User: What is the target?

Expert: It is a TusA family sulfurtransferase from Alphaproteobacteria, possibly one domain of the full protein. The binder is a nanobody.

Target sequence: MQLDVSGHKCPIPVLRLRRIMEKMKPGHYVELKATDMMTLIDIPNFCRETGQKLVHTTETDKYIIFVIEKC

Starting nanobody: QVQLVESGGGLVQAGGSLKVSCAASGRTSSILVMAWFRQAPGKEREFVSGISLPGRTEYADSVKGRFTISRDNTKNTVSLQMDSLKPEDTAVYYCAAAPNLRERFVREEDYDYWGQGTQVTVSS

Predicted complex (target, then binder):
Amino acid sequence: MQLDVSGHKCPIPVLRLRRIMEKMKPGHYVELKATDMMTLIDIPNFCRETGQKLVHTTETDKYIIFVIEKC
Amino acid sequence: QVQLVESGGGLVQAGGSLKVSCAASGRTSSILVMAWFRQAPGKEREFVSGISLPGRTEYADSVKGRFTISRDNTKNTVSLQMDSLKPEDTAVYYCAAAPNLRERFVREEDYDYWGQGTQVTVSS
């Protein structure tokens, strides 16, 4: 599952991630693409609070890409 | 340390089909992207197709509609189904794996692990 929140700022990225993950079955993955630097704090916090697994974070020149596993 | 082993290469007539596979072993939890590159004699190695752990796929324009990449995350294998093969598809096909998920999969420098390659030959 791919979720593009580039151009959006806090709190939109986390709110959209929460909404989509509520519908997901365990063992499935989200690729989240963001530009807001606050996502480097907010996404790990969301994963910890909700019990989801933050599998990987990649920072590029233009984007931050998160891989999140529904648990 | 990750090892990649390709299989399934061979000789096929133009218009035919072939499936190549790549099995990853070792520290596979660090693999976010698996991809196929190919190199024909006298040419530079080029991107063919890639697939991410979440399932996003990319294809070179020259293979779109003819090749299909798939990934089995439980077995850490990637396969490339090649249909409507042409003589210009003749190449050594290399499996590659990357530890980071970027927007595009085409850059060779993003891949830390490479297989030894499997020969695909398409005859007229």

User: Where does the nanobody sit?

Expert: It covers a set of target strands carrying Met1, Gln2, Tyr29, Glu31, Lys33, Val55, His56, Thr58, Ile65 and Val67, plus the loop residues Thr60 and Tyr63. Numbering is sequential along each chain, with no antibody scheme. All structures and binding effects here are predicted by computation rather than measured. Each variant is compared with the reference, the best design so far.

User: What happens on mutating the binder's leucine 101 to isoleucine, in CDR3?

Expert: The variant is about level by the score, so the reference stays. Ile101 still packs against the target's Glu31 and Ile65 and adds Val67, but loses the backbone hydrogen bond to Thr58. Gain and loss may cancel.

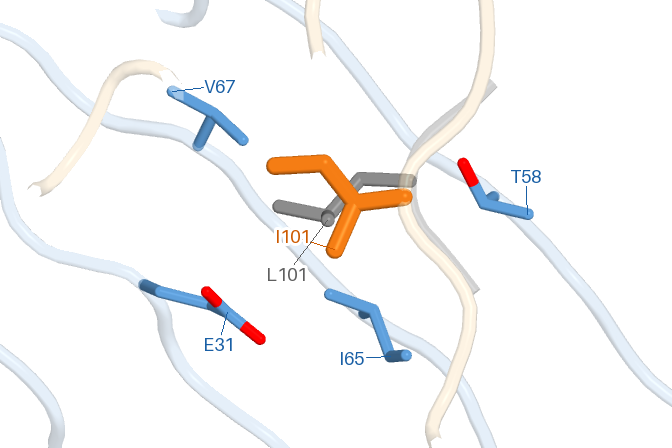
Leucine 101 to isoleucine near Glu31, Thr58, Ile65 and Val67, with the old side chain gray, the new one orange and target residues blue. The close-ups each come from a single predicted structure, whose polar contacts are dashed; the text counts only contacts that most of the models share.

User: And proline 54 to serine, in CDR2?

Expert: This is expected to be a weaker binder. Pro54 rests on the target's Tyr29, Glu31 and Val67. Ser54 gives up Val67 but hydrogen bonds to Met1, Gln2 and Glu31, and the binder's Ser52 also bonds to Glu31. However, the binder's Leu32 leaves Val67 and its Asn100 loses a hydrogen bond to the target's His56, which may outweigh the gains.

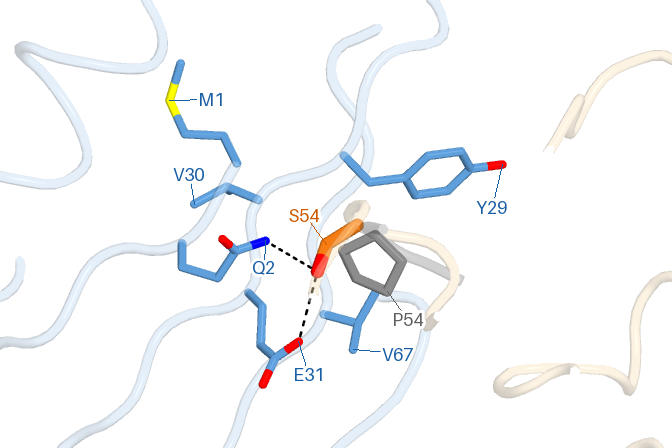
Proline 54 to serine near the target's Met1, Gln2, Tyr29, Glu31 and Val67.

User: What about leucine 53 to threonine, proline 54 to isoleucine and arginine 56 to lysine together?

Expert: By the score it is far inferior, with no reliable placement on the target. These CDR2 mutations disturb the packing on the target's Tyr29 and replace Arg56, which meets Gln2 and forms a salt bridge with Glu31. Their effects cannot be separated here.

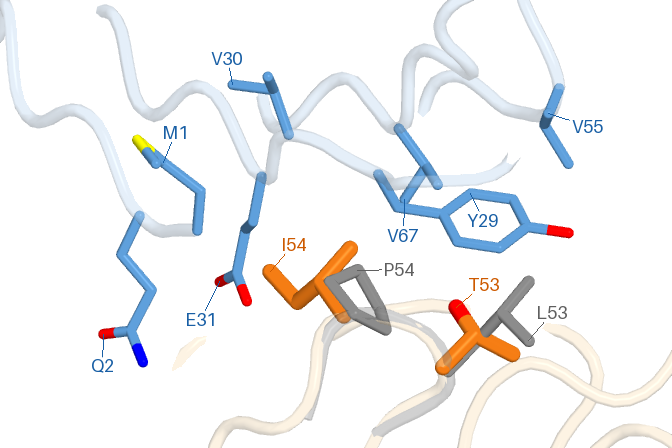
Proline 54 to isoleucine and leucine 53 to threonine, laid onto the reference pose near the target's Tyr29, Glu31 and Val67.

User: How does arginine 102 to lysine fare, in CDR3?

Expert: Predicted binding is essentially unchanged, and the reference stays. Arg102 only grazes the target's Thr58, Glu59, Thr60 and Ile65, and Lys102 just brushes Ile65. Neither flexible, positive side chain seems to contribute much.

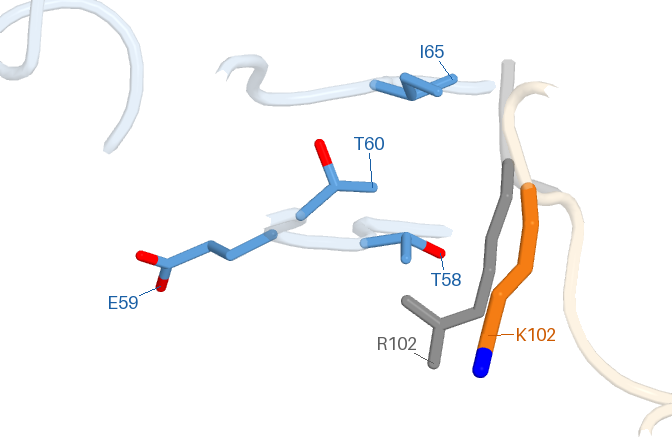
Arginine 102 to lysine near the target's Thr58, Glu59, Thr60 and Ile65.

User: Suppose we combine leucine 32 to phenylalanine, arginine 56 to glutamine and arginine 102 to histidine?

Expert: A much weaker binder is expected, and its position is uncertain. Leu32, in CDR1, normally lies against the target's His56 and Val67, while a neutral Gln56 cannot keep the salt bridge to the target's Glu31. This variant alone cannot say which mutation matters.

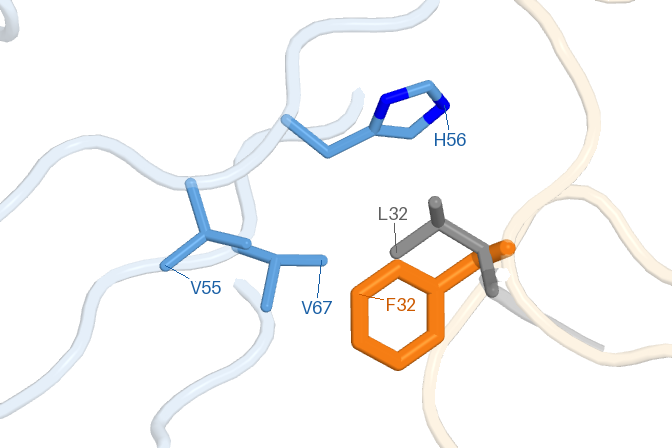
Leucine 32 to phenylalanine near the target's Val55, His56 and Val67.

User: And leucine 32 to phenylalanine alone?

Expert: It is far inferior by the score, again without a dependable pose. This mutation is therefore enough to upset the modelled complex. The rigid ring may be too bulky for the space leucine fills beside the target's His56 and Val67.

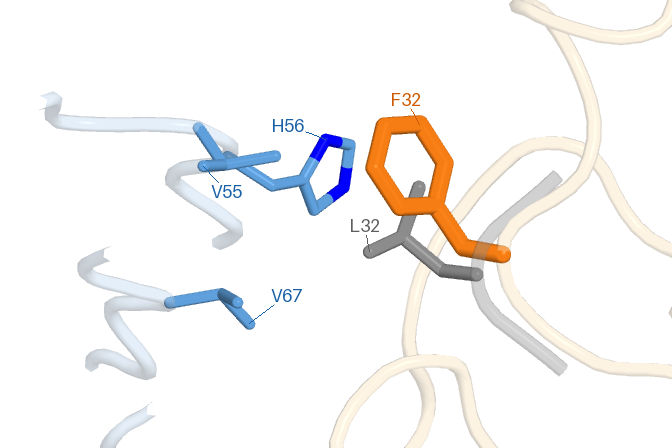
The single mutation leucine 32 to phenylalanine beside the target's His56 and Val67.

User: What of asparagine 100 to glutamine, leucine 101 to asparagine and glutamate 103 to valine?

Expert: The variant is expected to be a far weaker binder, and no trustworthy complex emerges. In CDR3, it lengthens the side chain bonded to the target's His56, puts a polar group by Ile65, and removes the charge paired with Lys33. Any of these could contribute.

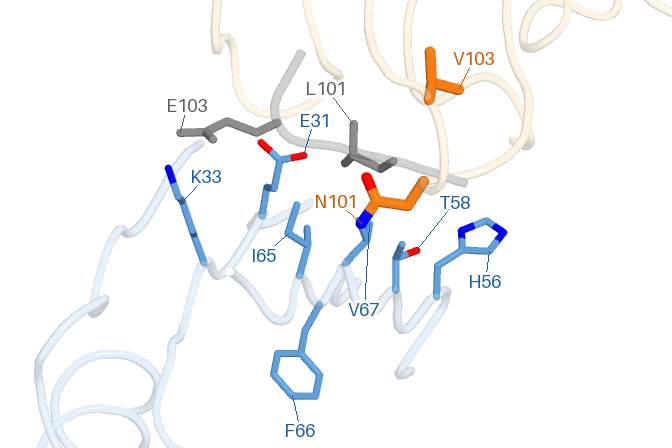
Leucine 101 to asparagine and glutamate 103 to valine near the target's Glu31, Lys33, Thr58 and Ile65.

User: How about leucine 53 to isoleucine, asparagine 100 to arginine and leucine 101 to proline?

Expert: This combination is far inferior by the score and cannot be placed with confidence. In the reference, Leu53 meets the target's Tyr29, Asn100 bonds to His56, and Leu101's backbone bonds to Thr58. Arginine is much longer than asparagine, and proline lacks a backbone NH, but neither suspect is isolated.

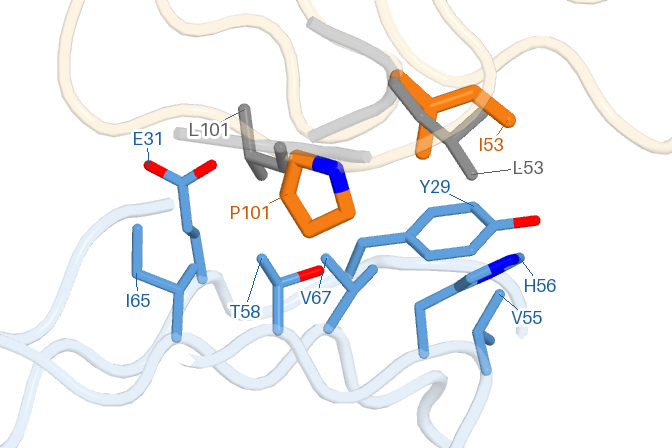
Leucine 101 to proline and leucine 53 to isoleucine near the target's Tyr29, Glu31, Thr58 and Ile65.

User: What does arginine 102 to tyrosine do?

Expert: It is expected to be a much stronger binder and becomes the reference. Where arginine made glancing contact, Tyr102 packs on the target's Thr58 and Thr60. The binder's Glu103 also gains packing on Lys33 and a backbone hydrogen bond to Tyr63. A flat ring probably covers the threonines better than a mobile charged chain.

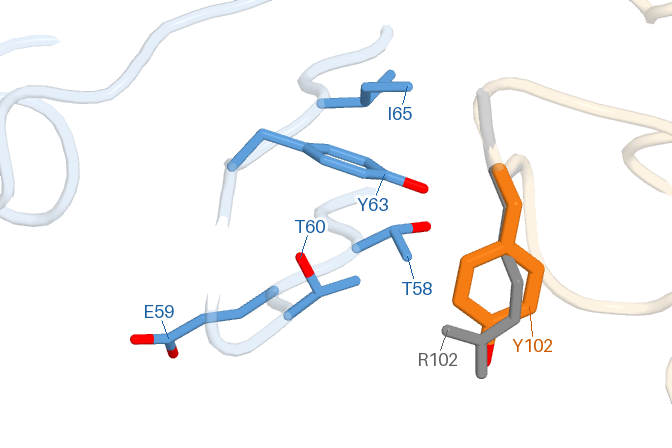
Arginine 102 to tyrosine near the target's Thr58, Thr60 and Tyr63.

User: On that reference, what about leucine 53 to isoleucine?

Expert: The result is far inferior by the score. Either side chain packs on the target's Tyr29. The binder's Pro54 gains a backbone hydrogen bond to Gln2, while its Glu103 stops packing on Lys33. These small shifts do not explain so large a drop.

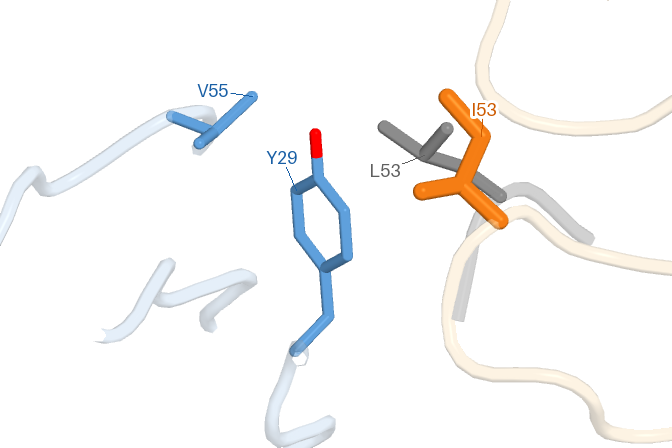
Leucine 53 to isoleucine near the target's Tyr29 and Val55.

User: And leucine 32 to glycine?

Expert: A far weaker binder is expected, with no convincing pose. Glycine leaves no side chain against the target's His56 and Val67 and may loosen CDR1. Together with the phenylalanine result, this suggests the position needs a medium-sized side chain.

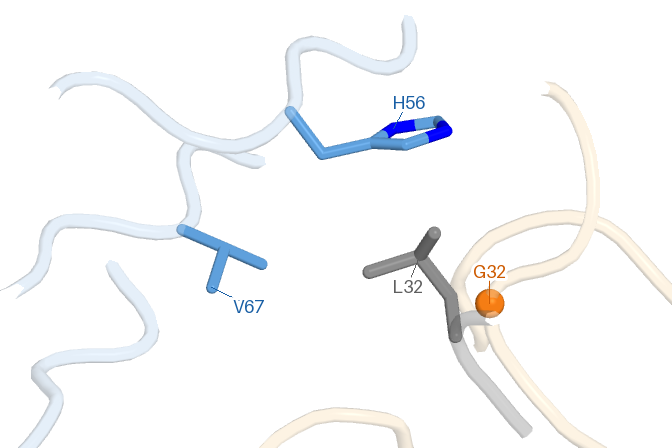
Leucine 32 to glycine near the target's His56 and Val67.

User: What comes of proline 99 to valine, in CDR3?

Expert: By the score it is far inferior, and its placement is unreliable. Pro99 hardly reaches the target's His56, so lost contact explains little. Its ring may instead hold CDR3 in shape for the residues that follow.

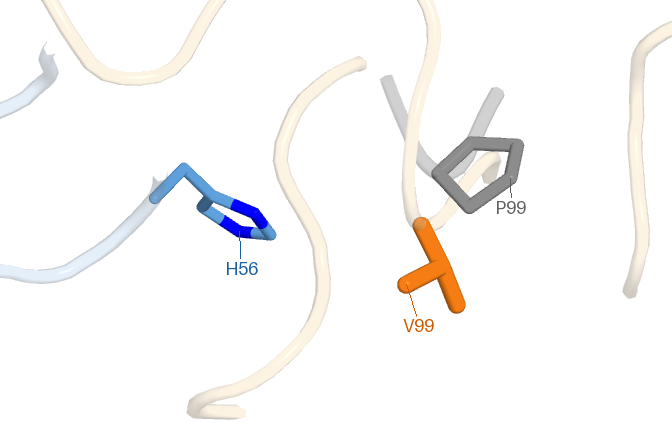
Proline 99 to valine near the target's His56.

User: How about proline 54 to isoleucine alone?

Expert: This is expected to be a much weaker binder, lacking a credible pose. Proline fits compactly against the target's Tyr29, Glu31 and Val67, and a larger, branched side chain may crowd that spot.

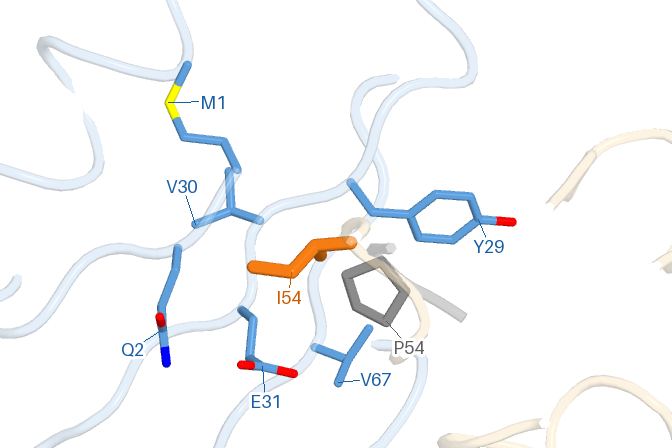
Proline 54 to isoleucine near the target's Tyr29, Glu31 and Val67.

User: What if we combine leucine 53 to isoleucine, proline 54 to serine and leucine 101 to isoleucine?

Expert: The variant is superior by the score and becomes the reference, carrying all three mutations along with Tyr102. Ile53 keeps the packing on the target's Tyr29. Ser54 trades packing on Glu31 and Val67 for a backbone-to-backbone hydrogen bond with Met1 and bonds to Gln2 and Glu31. Ile101 leaves Ile65 but keeps Glu31 and the backbone bond to Thr58. Elsewhere in the binder, Ser52 bonds to Glu31, Asn100 adds packing on His56, and Glu103 loses packing on Lys33.

None of these mutations helped singly, though two were tested before Tyr102 arrived. Their value seems to depend on context, so none earns the credit alone.

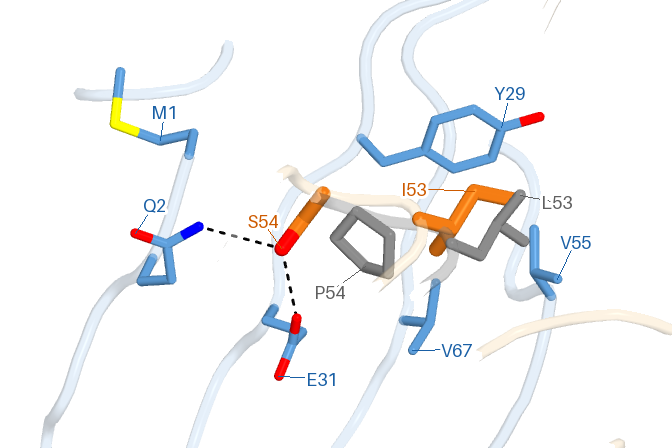
Proline 54 to serine and leucine 53 to isoleucine near the target's Met1, Gln2, Tyr29 and Glu31.

User: From there, what about leucine 32 to tyrosine, isoleucine 53 to threonine and serine 54 to arginine?

Expert: It is expected to be a far weaker binder, with no settled position. The mutations put a ring by the target's His56, offer Tyr29 less nonpolar surface, and replace the serine bonded to Gln2 and Glu31. Crowding at binder positions 32 and 54 would fit earlier variants, but is only an inference.

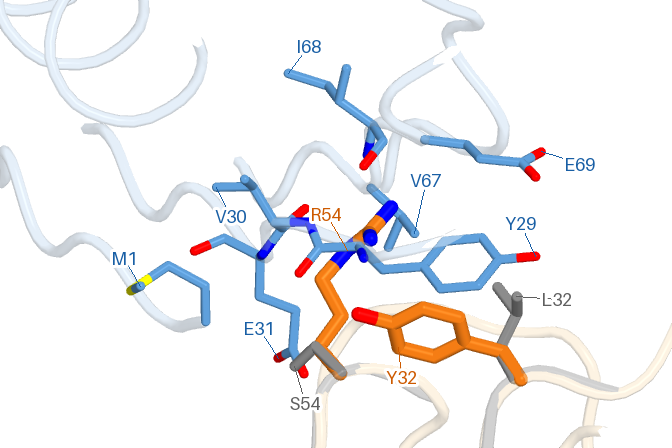
Serine 54 to arginine and leucine 32 to tyrosine, laid onto the reference pose near the target's Met1, Tyr29, Glu31 and Val67.

User: And serine 54 to glycine, arginine 56 to lysine and asparagine 100 to tyrosine?

Expert: That set is far inferior by the score and yields no dependable complex. It removes Ser54's hydroxyl, changes the partner in the salt bridge to the target's Glu31, and swaps the small amide at the target's His56 for a large ring. The blame cannot be divided.

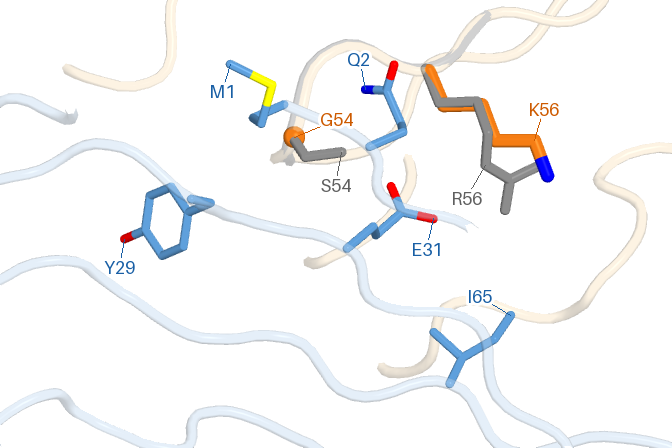
Serine 54 to glycine and arginine 56 to lysine, laid onto the reference pose near the target's Met1, Gln2 and Glu31.

User: What happens with tyrosine 102 to arginine?

Expert: A weaker binder is expected, so tyrosine stays. Packing on the target's Thr58 and Thr60 gives way to faint contact with Thr58, Tyr63 and Ile65. The binder's Asn100 loses packing on His56, although its Glu103 regains packing on Lys33. Tyrosine is thus favored in both backgrounds.

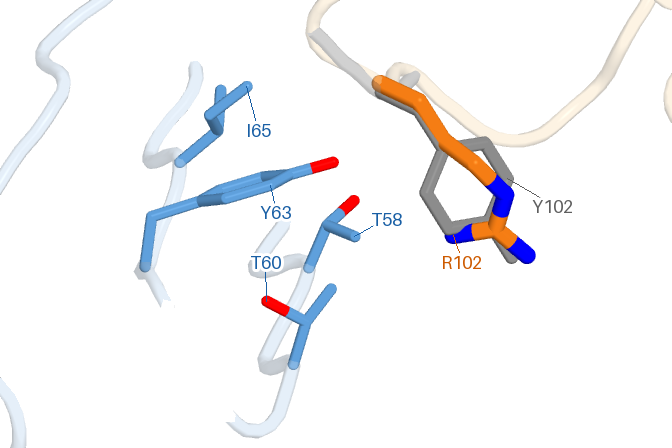
Tyrosine 102 to arginine near the target's Thr58, Thr60, Tyr63 and Ile65.

User: Which design is best overall?

Expert: The one with Ile53, Ser54, Ile101 and Tyr102. It is expected to be a much stronger binder than the start, and its interface is predicted with confidence.

Final nanobody: QVQLVESGGGLVQAGGSLKVSCAASGRTSSILVMAWFRQAPGKEREFVSGISISGRTEYADSVKGRFTISRDNTKNTVSLQMDSLKPEDTAVYYCAAAPNIYERFVREEDYDYWGQGTQVTVSS

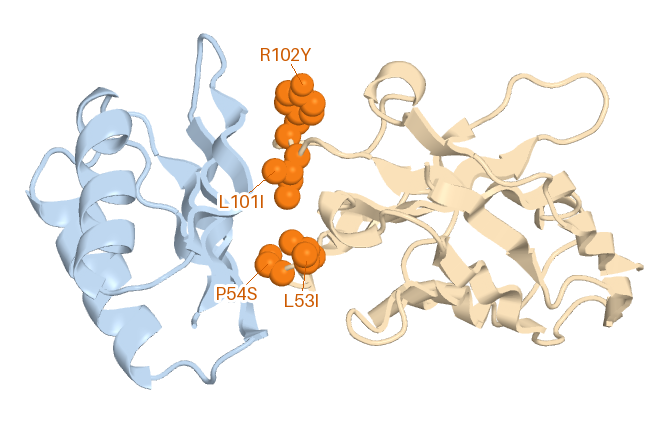
The final complex, with the target pale blue, the binder pale orange and the side chains that differ from the start as orange spheres.

User: So what does this target want from a binder?

Expert: In CDR3, the predictions most clearly favor tyrosine at 102 over arginine, covering the target's Thr58 and Thr60. Around it they keep Asn100 bonded to the target's His56, leucine or isoleucine at 101 against Glu31, and an acidic Glu103 paired with Lys33.

In CDR2, they favor a nonpolar residue at 53 on the target's Tyr29 and a compact one at 54, with Ile53 and Ser54 paying off only together, alongside Ile101 and Tyr102. The binder's Ser52, Ser54 and Arg56 give the target's Glu31 hydrogen bonds and a salt bridge. Arg56, Asn100 and Glu103 are never mutated alone, so their individual importance is less certain.

The predictions also favor keeping CDR1's Leu32 against the target's His56. They argue against phenylalanine or glycine there, isoleucine at 54, and valine in place of Pro99.